Side-chain changes in a minibinder against a DUF3617 family protein

The target is a DUF3617 family protein from Sphingomonadaceae, possibly a single domain of it: MMTTRLARLLLCAPIGLASLAAAQPAAAPAVPALAALEGGEWTLRIAGEEGTRRMCLGDRMALLQVQHAGIACSRHIVANDPKTVTVHYSCPGAGNGLTTVRVETPRLVQIDTQGIRNGAPFADTFEGRHTGSCTAAH

The starting binder has 68 residues: SITLDILLSWSEPLGRAIIKQIGAKKKALAAGGDPEALKKRLRKLNRMLAASRAAQRELRRLIEIDRQ

This is the structural model for those sequences.
């Protein structure tokens, strides 16, 4: 019987799993709206709610998936304007989201994000403000 | 483009999931659950639904522009 395309997978003795489904990510296109943002500590406030969430913003693309922080996700740009970007992102096994970031200043953004995180729906608006330098964590 | 159509068709299940949670919280309220906590949760779910519908309308607008 002919071996199917990489049905062999690398687990070759009994059965390998195909790694062919792991497509290489394409080079990310430039996102000028996010590139203008200052790095450092940012504070996110959910509109209409108490409380805040702090984050250290190095990679500006992290604002696209604040509800799936630290998870490797694929991204598709839906709209890419000088002050606004809309991206759909997908995180295998953890859900997905649609995020619009509107940049008001290099230190102030509005983030609309909606999707599924671990089976639960979310649809939130954050105000993000640059609030300082990142402090080394212990 | 067809990619935007896929994203829209995929985002609509979110609205249905929110509506399902609204129904569950209304049922819990009718069954004697904590009225202050449930009413607070329902207000958030209604805001989430409105935001989801607004985002879906914006996606549809972008799809129409892209096809022109």
């Amino acid at each position: 019987m002919m071996t199917t395309r990489l049905a062999r997978l690398l687990l070759c003795a009994p059965i390998g799993l195909a790694s062919l489904a792991a497509a290489q990510p394409a080079a990310a296109p430039a996102v000028p709206a996010l590139a203008a943002l200052e790095g450092g500590e940012w504070t996110l406030r959910i509109a209409g709610e108490e409380g805040t969430r702090r984050m250290c913003l190095g990679d500006r693309m992290a604002l696209l998936q604040v509800q799936h922080a630290g998870i490797a996700c694929s991204r598709h740009i839906v709209a890419n304007d000088p002050k606004t970007v809309t991206v759909h992102y997908s995180c295998p096994g953890a859900g997905n989201g649609l995020t619009t970031v509107r940049v008001e200043t290099p230190r102030l953004v509005q983030i609309d994000t909606q999707g599924i995180r671990n089976g639960a729906p979310f649809a939130d608006t954050f105000e993000g403000r640059h609030t300082g330098s990142c402090t080394a964590a212990h | 483009s067809i990619t935007l159509d896929i994203l829209l068709s995929w985002s609509e299940p979110l609205g249905r999931a929110i509506i399902k949670q609204i129904g569950a919280k209304k049922k819990a309220l009718a069954a004697g659950g904590d009225p202050e906590a449930l009413k607070k949760r329902l207000r958030k779910l209604n805001r989430m639904l409105a935001a989801s519908r607004a985002a879906q309308r914006e996606l549809r607008r972008l799809i129409e522009i892209d096809r022109q």

The site lies mainly on the target's strands. From binder helix 1, W10 rests on target H88, L14 covers target Q114, G115 and P121, and A17, I18 and Q21 gather around that same proline. From helix 2, M48 lies across target P121, F122 and A123, and K44 forms a salt bridge with target E49.

Nothing here is measured in a lab: every structure and every effect is computed. Each variant is made from the working design, the best so far, and compared with it. Mutations always refer to the binder.

1. The I18T variant's predicted binding parallels that of the working design. In helix 1, isoleucine sits against target P121, whereas the smaller, more polar threonine only grazes it. Close contact here seems dispensable, but with no gain, I18 stays.

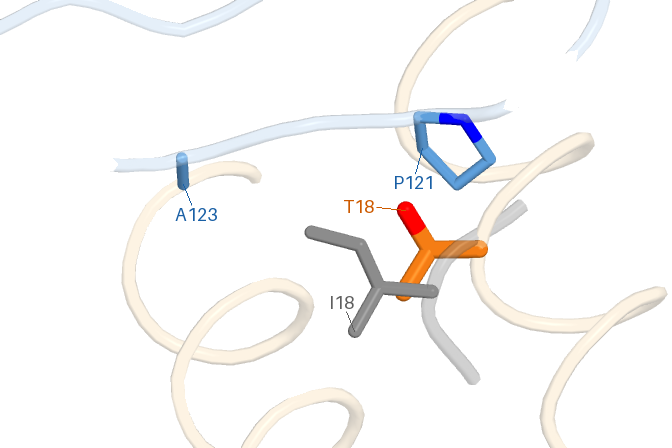
I18T with target P121 and A123, showing the old side chain in gray, the new one in orange and target residues in blue. Each close-up shows one of several predicted models, with close polar atoms joined by dashes; only those that persist from model to model count as bonds in the text.

2. Predicted affinity for the M48E and A55S variant goes down sharply. Both lie in helix 2, where M48 covers target P121, F122 and A123, and A55 skims target L98 and Q114. The variant cannot be placed reliably. A charge on that nonpolar patch is a plausible cause, though neither mutation is isolated.

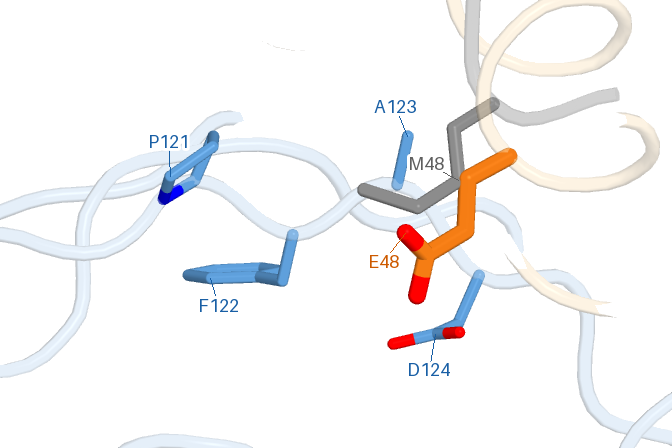
M48E with target P121, F122, A123 and D124.

3. What is modeled here is A55Y, and it appears to leave binding about the same. Tyrosine reaches much further than alanine, meeting target L98, T100, D112, T113 and Q114 and hydrogen bonding to T100. However, the binder shifts and its A17 leaves target P121, which may offset the gains. The mutation is not kept.

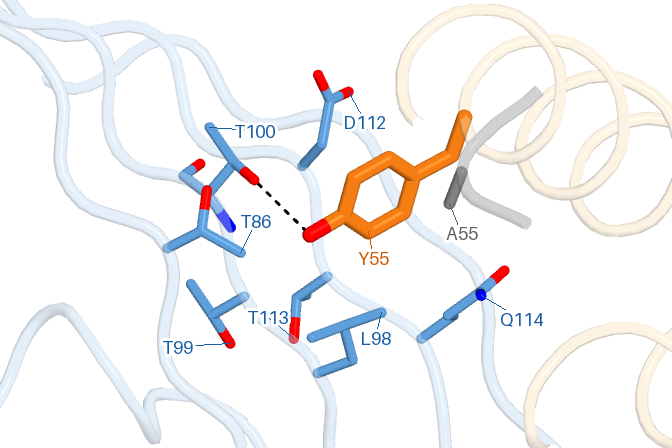
A55Y with target L98, T100, D112, T113 and Q114.

4. Here W10A and K44R are examined, and predicted binding is diminished. Alanine removes the ring that meets target H88, while arginine retains the positive charge that pairs with target E49. The lost ring is the likelier cause, but the mutations come together and their new contacts are uncertain.

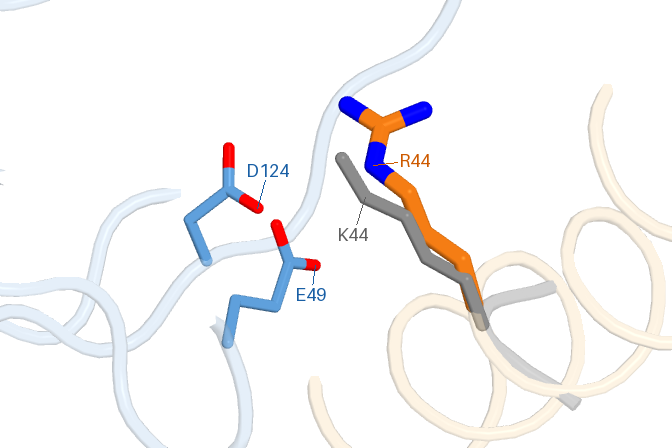
K44R with target E49 and D124, the variant overlaid on the earlier design's pose.

5. The A17F variant is predicted to underperform the working design. Alanine in helix 1 sits directly against target P121, so there may be too little room for a phenyl ring. No dependable pose is available to confirm this.

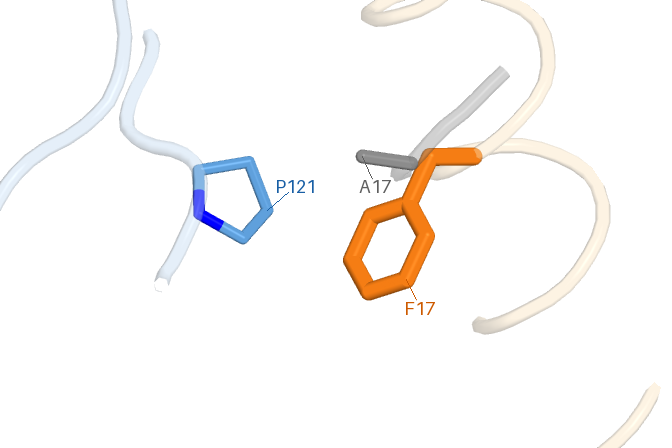
A17F with target P121.

6. For the L14K and Q21D variant, predicted affinity falls steeply. Both original residues touch target P121, and binder L14 also covers target Q114 and G115. Burying lysine's charge in place of leucine could be costly, but the new arrangement is unresolved and the pair does not separate the two effects.

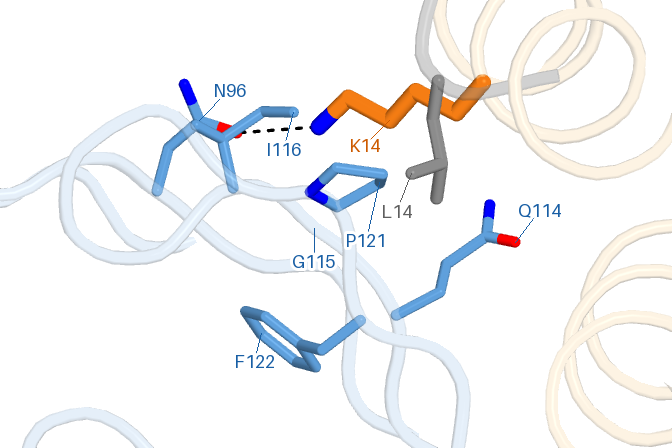
L14K with target Q114, G115, I116 and P121.

7. Q21V is modeled next, and it appears to impair binding. Glutamine lies against target P121, while valine's placement is uncertain. The position may prefer a polar side chain, or valine's branching near the backbone may suit helix 1 poorly.

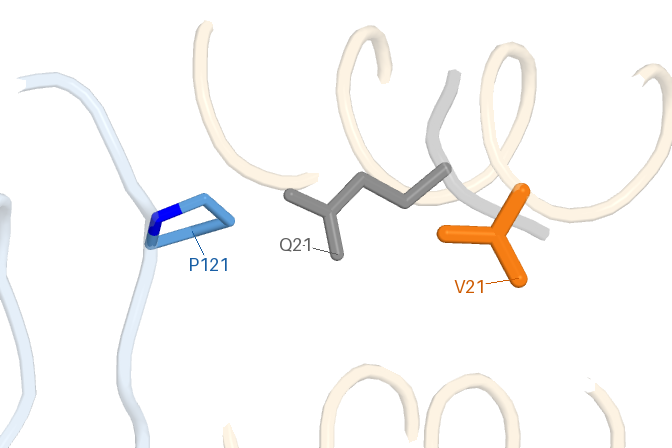
Q21V with target P121, the variant overlaid on the earlier design's pose.

8. Here L14S is examined, and computed binding is greatly diminished, with no trustworthy pose. Leucine spans target Q114, G115 and P121. Glycine leaves the strand's backbone open to a nonpolar partner, and small, polar serine probably cannot cover it.

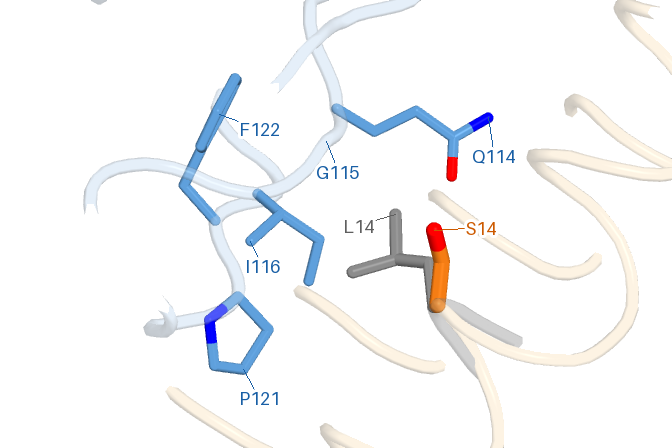
L14S with target Q114, G115 and P121, the variant overlaid on the earlier design's pose.

9. The W10L variant falls short of the working design in predicted binding. Leucine is still hydrophobic, but lacks the broad aromatic face that tryptophan offers target H88. Greasiness alone therefore seems insufficient, although leucine's own contacts cannot be assigned.

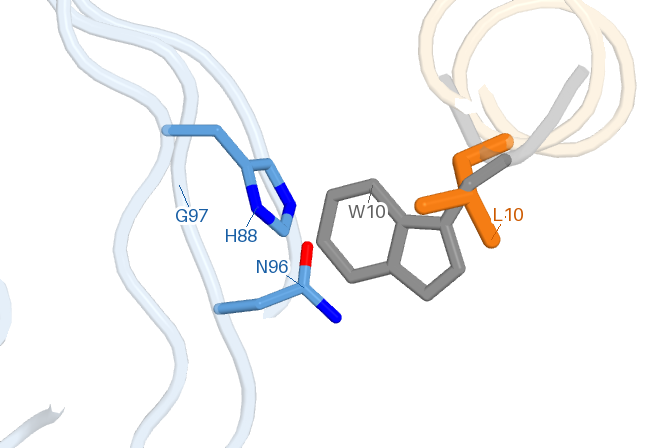
W10L with target H88, N96 and G97.

10. Predicted affinity for the I18K and A55L variant drops a long way, and its pose is unclear. Binder I18 contacts target P121, while binder A55 just reaches target L98 and Q114. Each position has tolerated another substitution. A lysine beside the nonpolar proline may be the trouble, but the leucine could contribute.

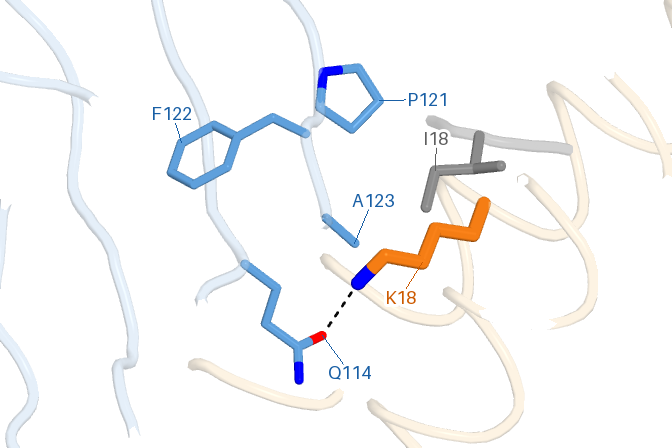
I18K with target Q114, P121, F122 and A123.

11. What is modeled in this case is S11Q with P13E, and the pair appears to enhance binding greatly. Neither original helix 1 residue has a lasting target contact. Now Q11 brushes target Q114, and E13 lies against target I116. Binder A17 moves from target P121 to I116, and binder R41 and K44 hydrogen bond to the backbone of target P121 and A123, respectively. Removing proline may let the helix form and seat more regularly, though neither mutation can take sole credit. Both enter the working design.

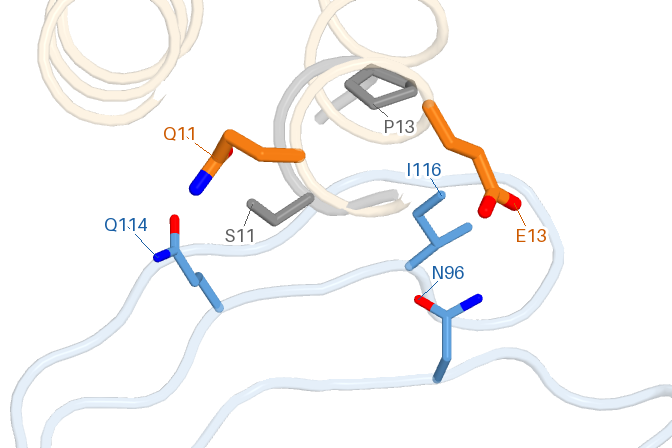
P13E and S11Q with target N96, Q114 and I116.

12. L14G is examined on this new background, and predicted binding is much reduced. Leucine covers target G115 and P121, whereas the glycine variant has no reliable placement. Deleting the side chain probably leaves a gap, and may also loosen the helix.

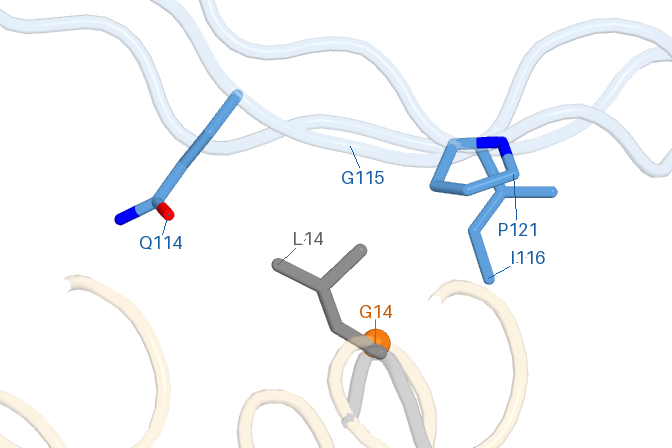
L14G with target Q114, G115, I116 and P121, the variant overlaid on the earlier design's pose.

13. The L14V and L45F variant is predicted to underperform the working design. Valine keeps target G115 but trades P121 for I116. In helix 2, F45 loses leucine's faint contact with target P121. The binder shifts, bringing its I2, L7 and Q11 onto target H76, H88 and L98, respectively. Meanwhile, binder W10 loses its hydrogen bond to target N96 and its contacts with G97 and L98. Unseating tryptophan may outweigh the additions, whichever mutation causes it.

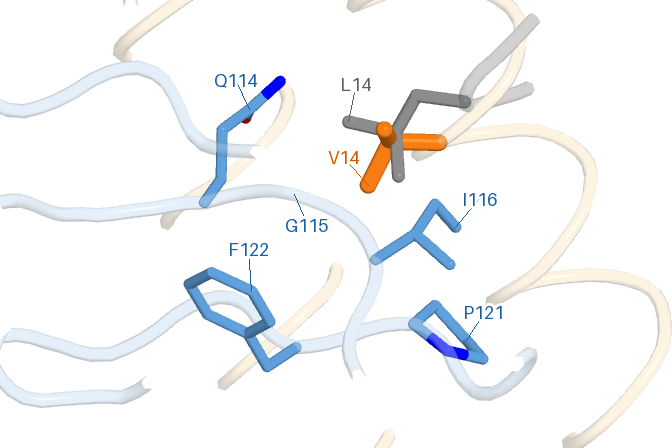
L14V with target G115, I116 and P121.

14. Predicted affinity for the Q21D variant goes up. The pose shifts, but aspartate rests on target P121 as glutamine does, so the contacts do not explain the gain. The result points to L14K as the problem in variant 6, although the background differs. Q21D joins S11Q and P13E in the working design.

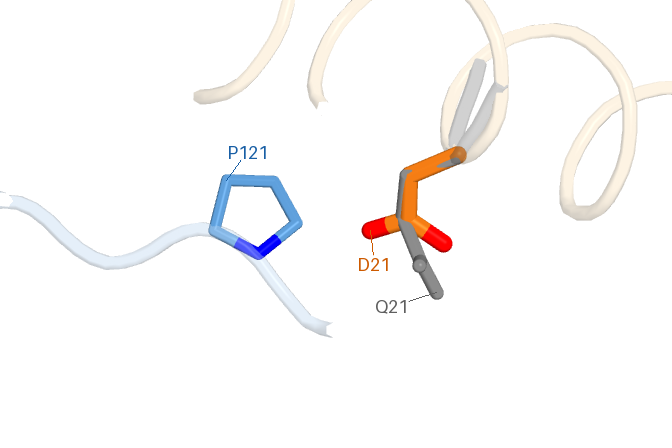
Q21D with target P121, the old binder overlaid on the new pose.

15. L59F is modeled here, and it appears to leave binding essentially unaffected. Although the pose shifts, neither side chain at this helix 2 position holds a contact with the target, which probably explains the indifference. L59 stays.

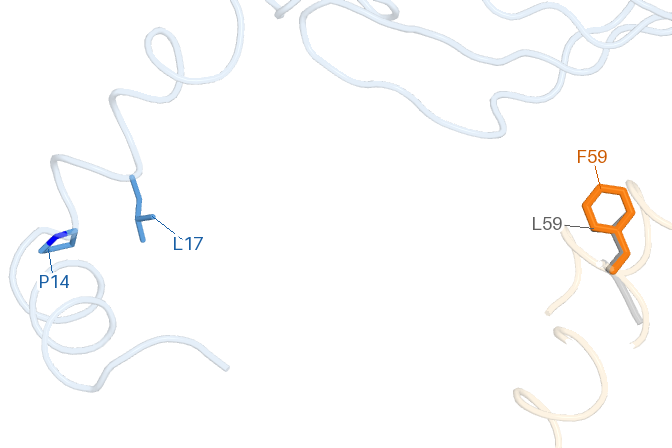
L59F with target P14 and L17.

16. Here L62I is examined, and predicted binding is about the same. This conservative swap lies further along helix 2, where neither residue engages the target consistently. The working design is unchanged.

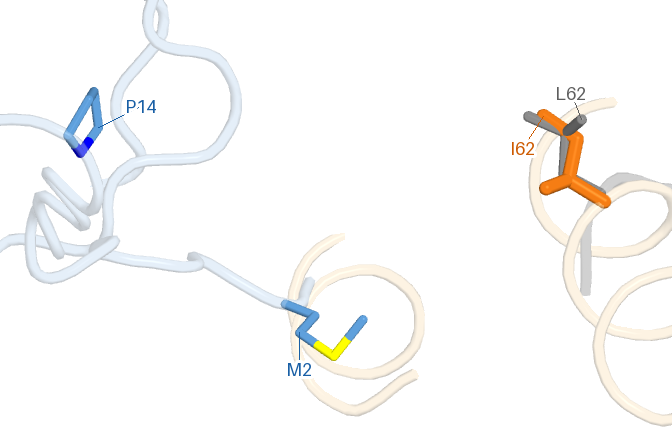
L62I with target M2 and P14.

17. The W10E and E58Y variant trails far behind the working design in predicted binding. Tryptophan spans target H88, N96, G97, L98 and Q114. Glutamate retains only H88 and N96, including the hydrogen bond to N96, and the shifted binder sets its L14 and A17 on target P121. Position 58 in helix 2 has no stable contact before or after, so the lost ring is the likelier cause, though it is not isolated.

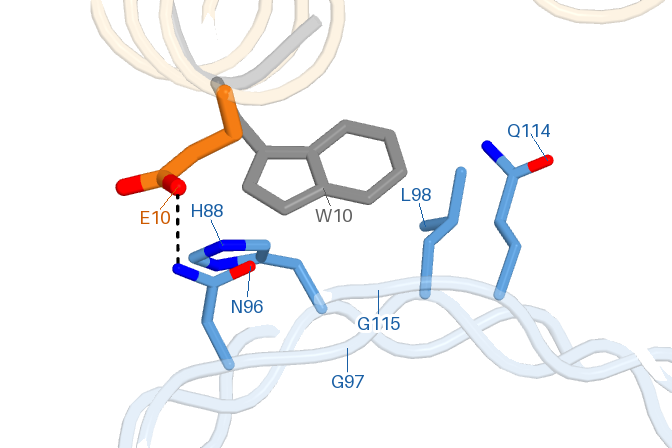
W10E with target H88, N96, G97, L98 and Q114.

18. Predicted affinity for the M48F variant goes down. Phenylalanine keeps methionine's contacts with target P121, F122 and A123 and adds Q114. Binder I6 gains target H76 and H88, but binder L14 loses target Q114. The rigid ring may disturb packing that flexible methionine accommodates, and M48 stays.

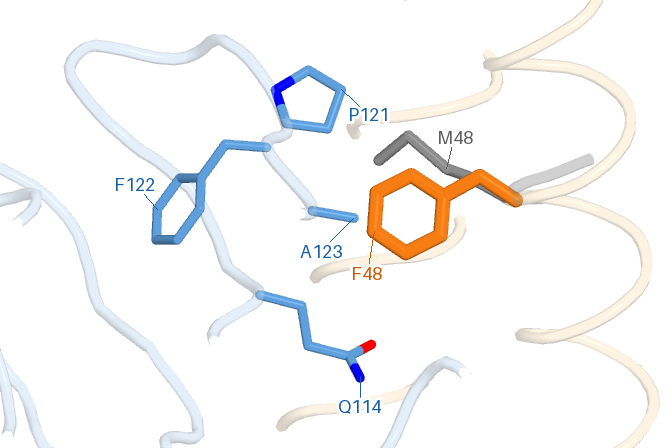
M48F with target Q114, P121, F122 and A123.

The best design overall carries S11Q, P13E and Q21D, has a confidently modeled interface, and is predicted to bind far better than the start: SITLDILLSWQEELGRAIIKDIGAKKKALAAGGDPEALKKRLRKLNRMLAASRAAQRELRRLIEIDRQ

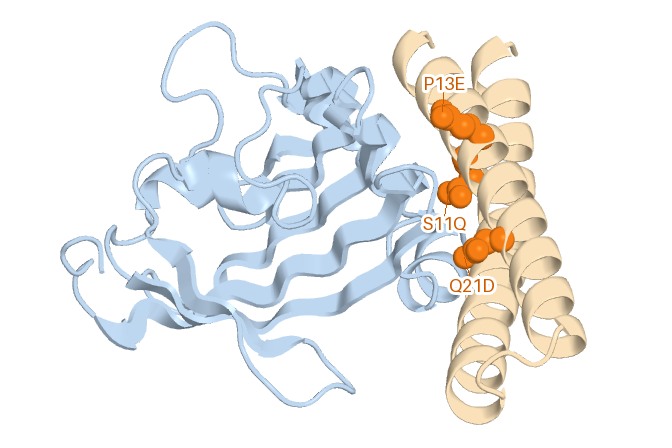
The whole final complex, with the target pale blue, the binder pale orange and the side chains changed by S11Q, P13E and Q21D as orange spheres.

Against this target, the predictions favor a nonpolar core built on binder positions 10, 14 and 48. They prefer tryptophan at 10, spread over target H88, N96, G97, L98 and Q114, leucine at 14 over target Q114 and G115, and flexible methionine at 48 across target P121, F122 and A123.

Around that core, they favor a small alanine at 17 against target I116, aspartate at 21 beside target P121, and binder Q11 with E13, the latter touching target I116 and hydrogen bonding to target N96. In the final model, the long, basic binder residues R41 and K44 reach the target's backbone, and K44 also pairs with target D124. Binder T3 hydrogen bonds to target H76, while binder L7 and I18 meet target V78 and P121, respectively.

The predictions argue against shrinking positions 10 or 14, placing phenylalanine at 17 or 48, or using valine at 21. Charges at 10, 14, 18 and 48 also look unfavorable, though each appears only alongside another mutation. The single substitutions at 55, 59 and 62 bring no clear benefit, and extra contacts need not raise predicted affinity when existing ones are displaced.